The target is a copper-binding protein, possibly one domain of it: MRTIFLSALVGASVSFASYTVQANQTWQGHGVVQSISDSAVMLRHEAIPELKWPAMTMPFTLSAGATLNDAKPGDEVTFTLERAGDGFQIISLTPAR

The starting design is a 63-residue minibinder: SRMALAIKFMQALNEMRENGEELPSDEEFEDFFRAFMEEMGVEPDEELYRFFKSMYELYKEFQ

Folding the sequences together gives this model.
Amino acid sequence: MRTIFLSALVGASVSFASYTVQANQTWQGHGVVQSISDSAVMLRHEAIPELKWPAMTMPFTLSAGATLNDAKPGDEVTFTLERAGDGFQIISLTPAR
Amino acid sequence: SRMALAIKFMQALNEMRENGEELPSDEEFEDFFRAFMEEMGVEPDEELYRFFKSMYELYKEFQ
Repeated sequence: MRTIFLSALVGASVSFASYTVQANQTWQGHGVVQSISDSAVMLRHEAIPELKWPAMTMPFTLSAGATLNDAKPGDEVTFTLERAGDGFQIISLTPAR
Repeated sequence: SRMALAIKFMQALNEMRENGEELPSDEEFEDFFRAFMEEMGVEPDEELYRFFKSMYELYKEFQ
């Protein structure tokens, strides 16, 4: 006697919708740390064409979990920005070598 | 956009610094801000003022 599959056709939803956390868009810039505190950094930075920003000196708030990599005044850095409200904040500073 | 205006405002502050000019005091800031907005042809609301004030205070922290 051939017992055939009782394929349980459980119409289980097999695909869990992967709820990916949407990361904020980021931008990279390059510049020199002019001064730095626990909560902010003043950067003399090169133009950031993606944002249509010219080369200039301006301050940025550091995000609460920003990775600073021991950046010090005078360091050349690559910095990463994310939007914060109407402005931007630094999420990382990476000294060049 | 608000950030585009903010960039021009920061460039004006950069120029004042480079020229050895003192930045506006807290009492002078609103008049300075309004003069800048008039030059840009913008009628500011309170939210724009607070945004610029917060950026100015951050800039001044590093003076």

The site spans strand residues of the target (Gln34 to Ile36, Ala40 to Met42, Met56 to Pro59, Thr61, Gly87 and Phe88) and its loop residues Ser37, Trp53, Pro54 and Asp86. The binder meets it with helices 1 and 3, and all mutations below are in the binder. Every structure and binding outcome here is computed, and none has been measured.

## Trial 1: positions 17, 59 and 62

The mutations are arginine 17 to tyrosine, tyrosine 59 to isoleucine and phenylalanine 62 to glutamate. Arg17 only grazes the target, Tyr59 rests on target Met42 and Pro59, and Phe62 covers target Ser35 to Ser37, Ala40 to Met42 and Pro59.

The prediction places the variant far below the starting design, with no reliable binding arrangement. Putting a charge on that largely nonpolar patch is a plausible cause, though the three mutations cannot be separated.

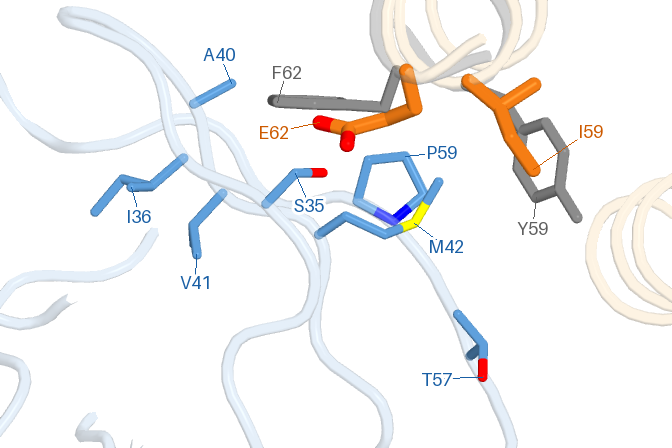
Phenylalanine 62 to glutamate and tyrosine 59 to isoleucine, overlaid on the earlier pose, with old side chains gray, new ones orange and target residues, including Ala40, Met42 and Pro59, blue. Throughout, dashed lines are the polar contacts of just the one model drawn; the text counts only contacts that most of the models share.

## Trial 2: position 58

Leucine 58, which sits against target Ala40, Pro59 and Phe60, goes to phenylalanine.

The complex is predicted to form far less readily. Phe58 touches target Ala40, Val41 and Pro59, while binder Gln11 loses target Met56 and binder Phe51 loses target Asp86 and Gly87. Such distant losses suggest that the larger ring shifts the whole binder.

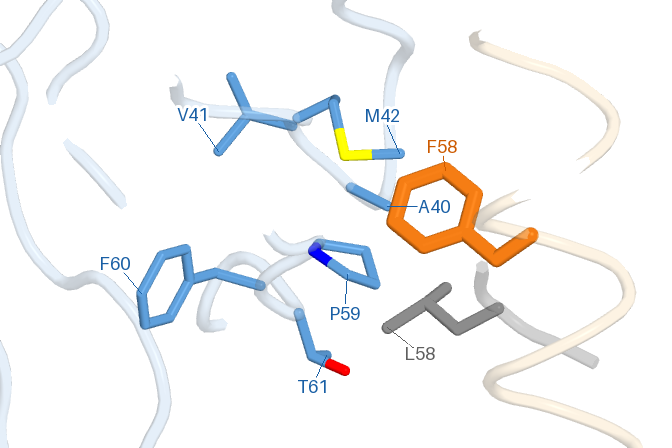
Leucine 58 to phenylalanine, near target Ala40, Val41, Pro59 and Phe60.

## Trial 3: positions 14, 47 and 61

This trial combines asparagine 14 to valine, glutamate 47 to lysine and glutamate 61 to proline. Asn14 hydrogen-bonds to the backbone of target Thr57, Glu47 has no stable contact, and Glu61 skims target Ser37 and Ser39.

Modelled binding is severely impaired, and no convincing pose emerges. Valine's side chain cannot make the hydrogen bond, and proline tends to disrupt helices, so either could be responsible.

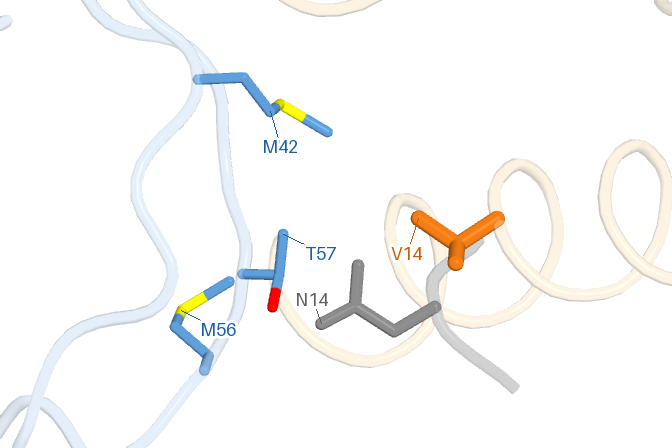
Asparagine 14 to valine, with target Met42, Met56 and Thr57.

## Trial 4: positions 14, 58 and 59

Asparagine 14 goes to methionine, leucine 58 to isoleucine and tyrosine 59 to arginine. The original residues hold the hydrogen bond to target Thr57 and the packing around target Pro59.

The expected effect on affinity is strongly detrimental, and the binder's placement becomes uncertain. Losing the hydrogen bond and putting a charge beside target Met42 may both contribute.

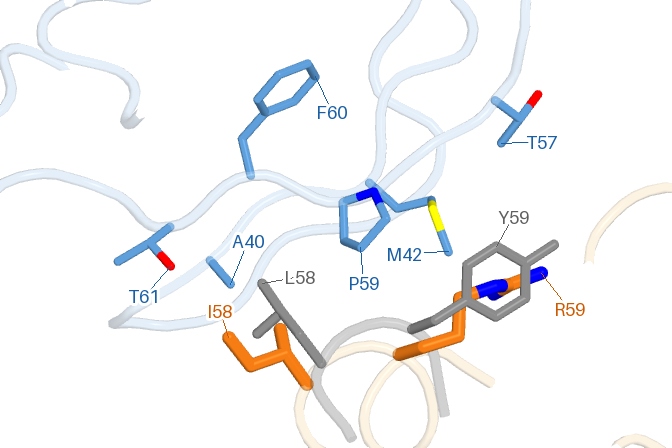
Leucine 58 to isoleucine and tyrosine 59 to arginine, overlaid on the earlier pose near target Ala40, Met42 and Pro59.

## Trial 5: position 27

Glutamate 27, on helix 2 and without a lasting target contact, goes to aspartate.

The prediction puts this about level with the starting design, which remains the current lead. Asp27 keeps the charge and also stays off the target, probably leaving the interface undisturbed.

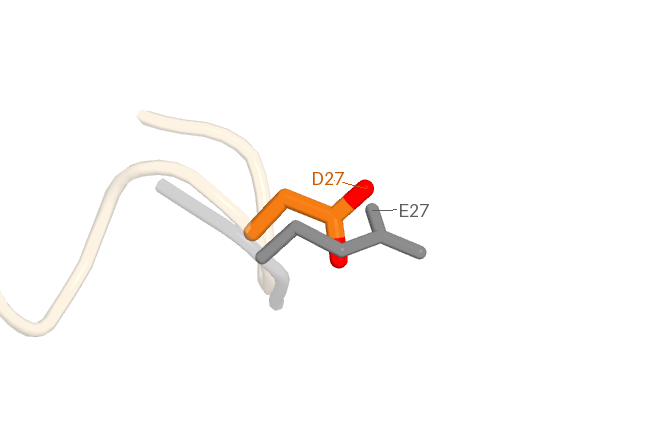
Glutamate 27 to aspartate, with no target residue close enough to draw.

## Trial 6: position 62

Phenylalanine 62 goes to leucine. The ring lies near the end of helix 3, across the patch around target Ile36, Ala40, Val41 and Met42.

The complex is predicted to form more readily, and this becomes the current lead. Leu62 still packs against target Ala40, Val41 and Met42, and its backbone now hydrogen-bonds to target Ser35. Binder Leu58 gives up target Ala40 and Phe60. A smaller hydrophobic side chain may let the helix end settle close enough for that bond, which would outweigh the lost packing.

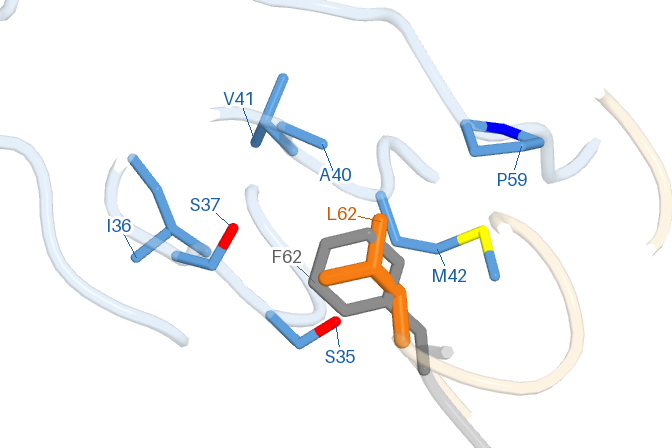
Phenylalanine 62 to leucine, with target Ser35, Ile36, Ala40, Val41 and Met42.

## Trial 7: positions 2, 52 and 55

The mutations are arginine 2 to lysine, phenylalanine 52 to leucine and methionine 55 to tyrosine. Arg2 forms a salt bridge with target Asp86, Phe52 has no regular target contact, and Met55 brushes target Met58 and Pro59.

Modelled binding improves, so all three are carried forward in the current lead. Lys2 keeps the salt bridge, Leu52 stays off the target, and Tyr55 lightly touches target Pro59, Gly87 and Phe88. Binder Met10 moves from target Met56 to Pro59. The helices may be seated better, but no single mutation can take the credit.

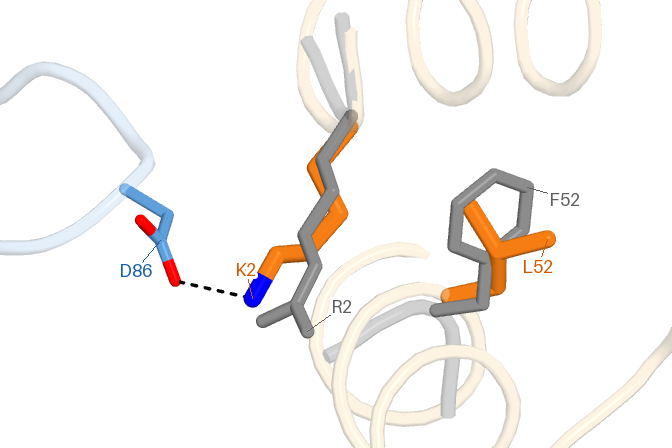
Arginine 2 to lysine and phenylalanine 52 to leucine, with target Asp86.

## Trial 8: position 3

Methionine 3, which lies against target Trp53 and Phe88, goes to valine.

The expected effect on affinity is detrimental. Val3 reaches both rings and binder Tyr55 gains target Met58, but binder Phe51 loses target Gly87. Long, flexible methionine probably fits these aromatics better than short, branched valine, which is also less comfortable in a helix.

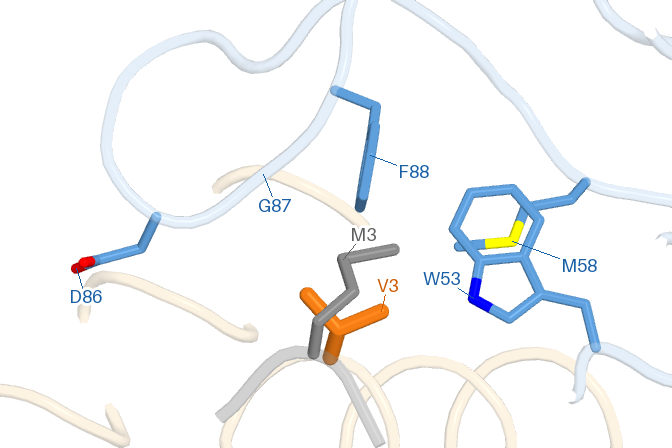
Methionine 3 to valine, near target Trp53, Met58 and Phe88.

## Trial 9: position 55

Tyrosine 55, in light contact with target Pro59, Gly87 and Phe88, goes to asparagine.

The prediction places this far below the current lead. Asn55 retains only a glancing contact with target Pro59. Since methionine and tyrosine both serve here, the position seems to need a large, mostly nonpolar side chain, perhaps to fill space or brace the binder's helices. The sparse contacts alone do not explain so large a drop.

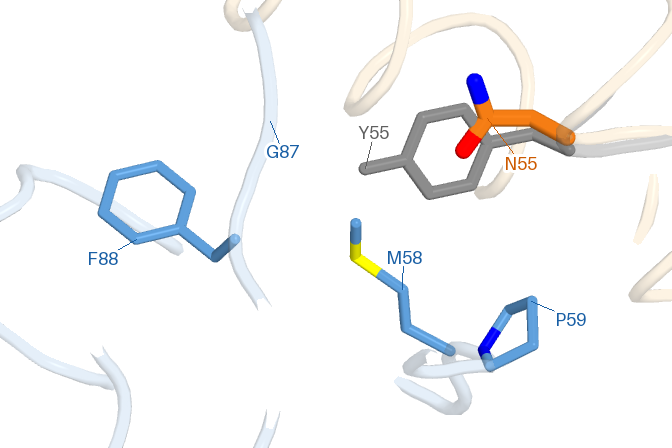
Tyrosine 55 to asparagine, with target Met58, Pro59, Gly87 and Phe88.

## Trial 10: positions 6, 8 and 59

Alanine 6 goes to asparagine, lysine 8 to leucine and tyrosine 59 to phenylalanine. Only Tyr59 has consistent contacts, with target Met42 and Pro59.

The complex is predicted to form about as readily, so the current lead stands. Phe59 keeps both contacts, suggesting that the hydroxyl is dispensable. Leu8 stays clear of the target. Asn6 grazes target Met58, which gains binder Met3 and Tyr55 as partners and loses binder Ile7.

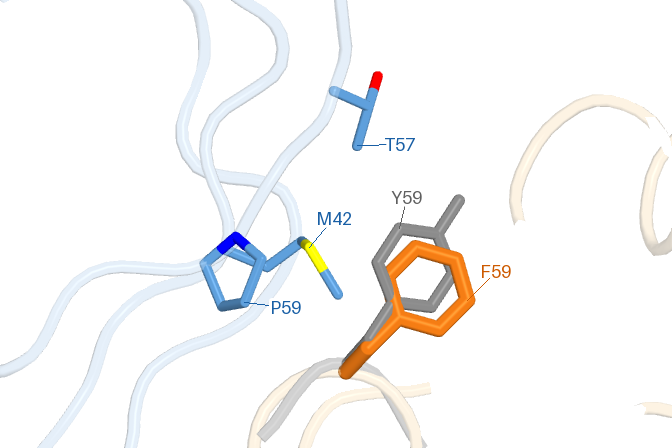
Tyrosine 59 to phenylalanine, with target Met42, Thr57 and Pro59.

## Trial 11: position 34

Arginine 34, a helix 2 residue with no stable target contact, goes to tyrosine.

Modelled binding is essentially unaltered, and the mutation is not kept. Tyr34 also misses the target, so its ring presumably has nothing to add.

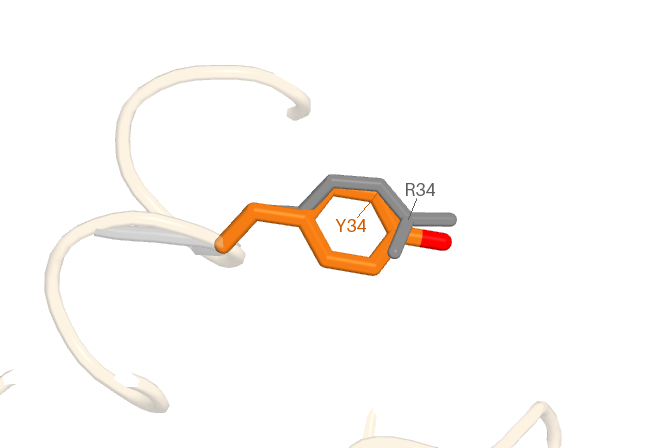
Arginine 34 to tyrosine, with no target residue within drawing range.

## Trial 12: position 2

Lysine 2, which leans on target Asp86 and forms a salt bridge with it, goes to threonine.

Little effect on affinity is expected, and the current lead keeps its lysine. Thr2 still touches target Asp86 without the salt bridge. That charge pair apparently contributes little, as is common where water competes for both partners.

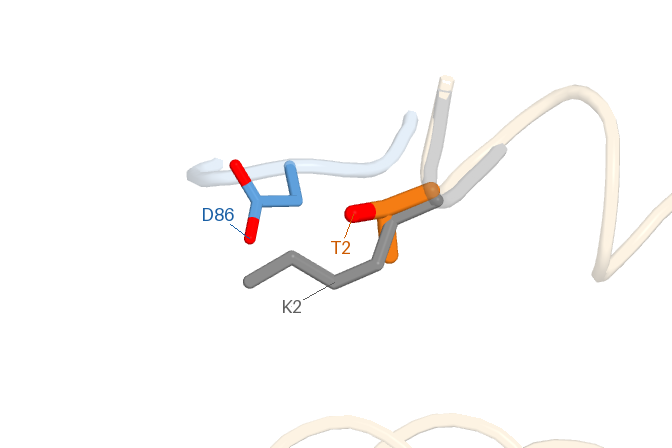
Lysine 2 to threonine, beside target Asp86.

## Trial 13: positions 47, 55 and 62

This trial combines glutamate 47 to lysine, tyrosine 55 to glutamate and leucine 62 to isoleucine. In the current lead, Glu47 is near the like charge of target Asp86, and Tyr55 skims target Pro59, Gly87 and Phe88. Leu62 bonds to target Ser35 and covers target Ile36 and Ala40 to Met42.

The prediction places the variant below the current lead. Lys47 removes the like-charge pairing but finds no partner, and Glu55 loses touch with the target. Ile62 keeps the backbone bond and spreads onto target Ser35, Ser37 and Pro59, while binder Leu58 regains target Phe60. Given trial 9, Glu55 is the likeliest cause, although it is not tested alone.

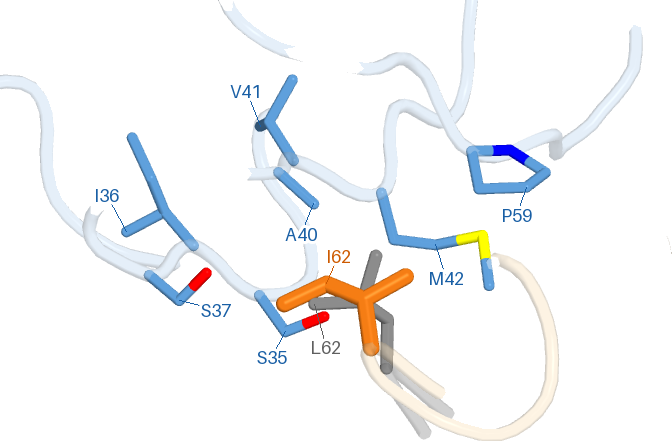
Leucine 62 to isoleucine, with target Ser35 to Ser37, Ala40 to Met42 and Pro59.

## Trial 14: position 57

Glutamate 57, on helix 3 but making no regular target contact, goes to aspartate.

The complex is predicted to form about as readily, and the current lead stays. Asp57 makes no lasting contact either, so the shorter side chain probably matters little.

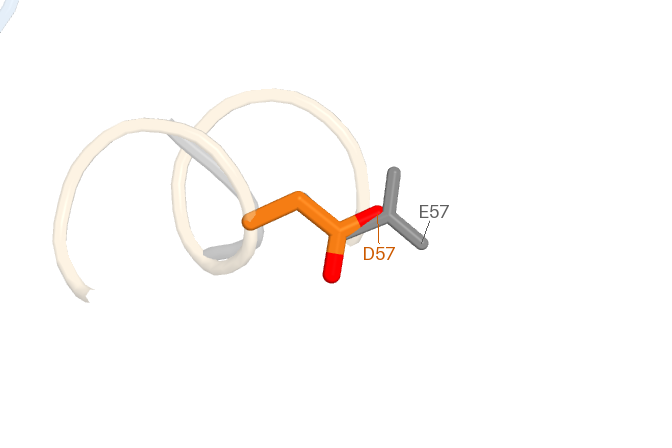
Glutamate 57 to aspartate, with no target residue near enough to show.

## Trial 15: position 17

Arginine 17, which just brushes target Gln34, goes to valine.

Modelled binding is about the same, and the mutation is not carried forward. Val17 loses that contact, suggesting that the arginine does little at this edge of the site.

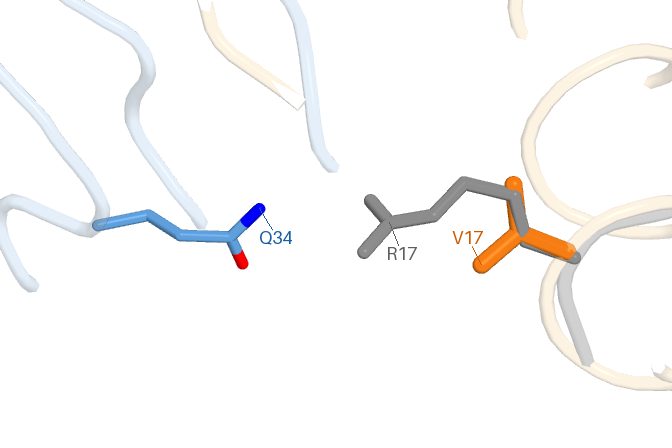
Arginine 17 to valine, near target Gln34.

## Trial 16: position 58

Leucine 58, which now packs only against target Pro59, goes to serine.

No clear effect on affinity is expected, so the leucine stays. Ser58 still reaches target Pro59, though binder Phe51 loses target Gly87. Together with trial 2, this suggests that the position tolerates shrinking better than added bulk, although that trial had phenylalanine at 62.

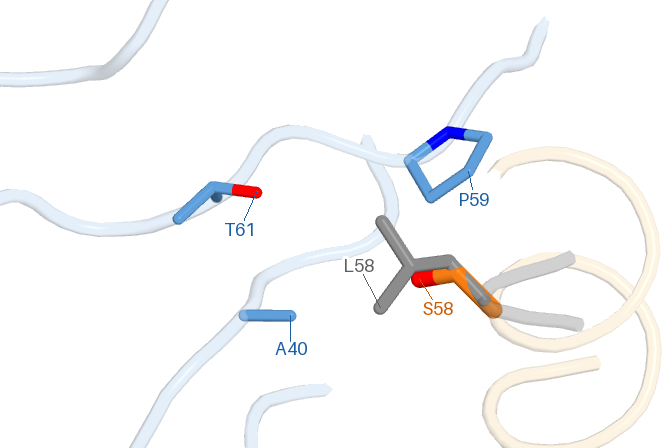
Leucine 58 to serine, with target Ala40, Pro59 and Thr61.

## Trial 17: positions 58, 59 and 62

Leucine 58 goes to histidine, tyrosine 59 to methionine and leucine 62 to glutamate. Between them, the old residues cover target Ile36, Ala40 to Met42 and Pro59, and bond to target Ser35.

The prediction places this far below the current lead, without a dependable pose. As in trial 1, a charge at 62 coincides with losing the ring at 59. Both could spoil the nonpolar packing, and a ring at 58 may add to the problem.

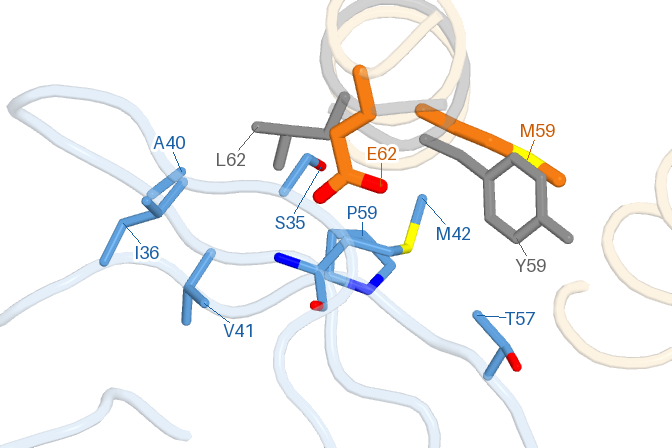
Leucine 62 to glutamate and tyrosine 59 to methionine, overlaid on the earlier pose near target Ser35, Ala40, Met42 and Pro59.

## The final design and the target's preferences

The best design overall comes from trial 7: SKMALAIKFMQALNEMRENGEELPSDEEFEDFFRAFMEEMGVEPDEELYRFLKSYYELYKELQ

It carries arginine 2 to lysine, phenylalanine 52 to leucine, methionine 55 to tyrosine and phenylalanine 62 to leucine. It is predicted to bind far better than the starting design, with a confidently modelled interface.

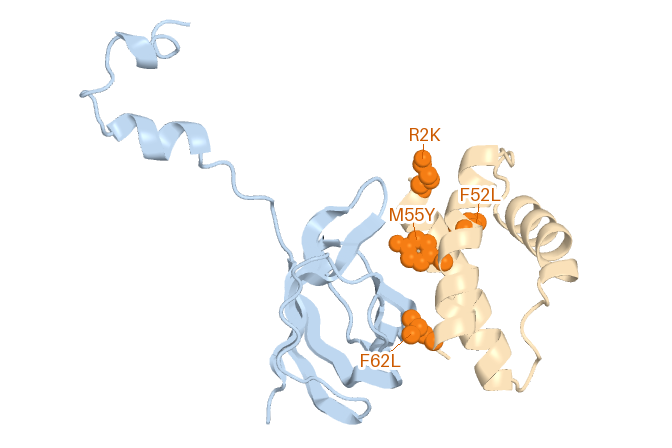
The whole final complex, with the target pale blue, the binder pale orange and side chains that differ from the start as orange spheres.

The predictions favor mostly nonpolar packing from two helices. On helix 1, they prefer methionine to valine at position 3, against target Trp53 and Phe88. Binder Ile7, Met10 and Gln11 together cover target Trp53, Pro54, Met56, Met58 and Pro59, though they are never varied. Binder Asn14 bonds to the backbone of target Thr57 and looks worth keeping, but is only replaced alongside other mutations.

On helix 3, the predictions favor leucine over phenylalanine at 62, with its backbone bonded to target Ser35. They also favor a large, mostly nonpolar residue at 55 and, less certainly, an aromatic ring at 59 against target Met42 and Pro59. Binder Phe51, never varied, rests on target Asp86 and Gly87. Position 58 accepts leucine or serine, the salt bridge from position 2 appears optional, and positions 17, 27, 34 and 57 tolerate the single mutations tried.

The clearest things to avoid are phenylalanine at 58 and asparagine at 55. Charges at 55, 59 or 62 and proline at 61 also look risky, though that evidence comes only from combined mutations.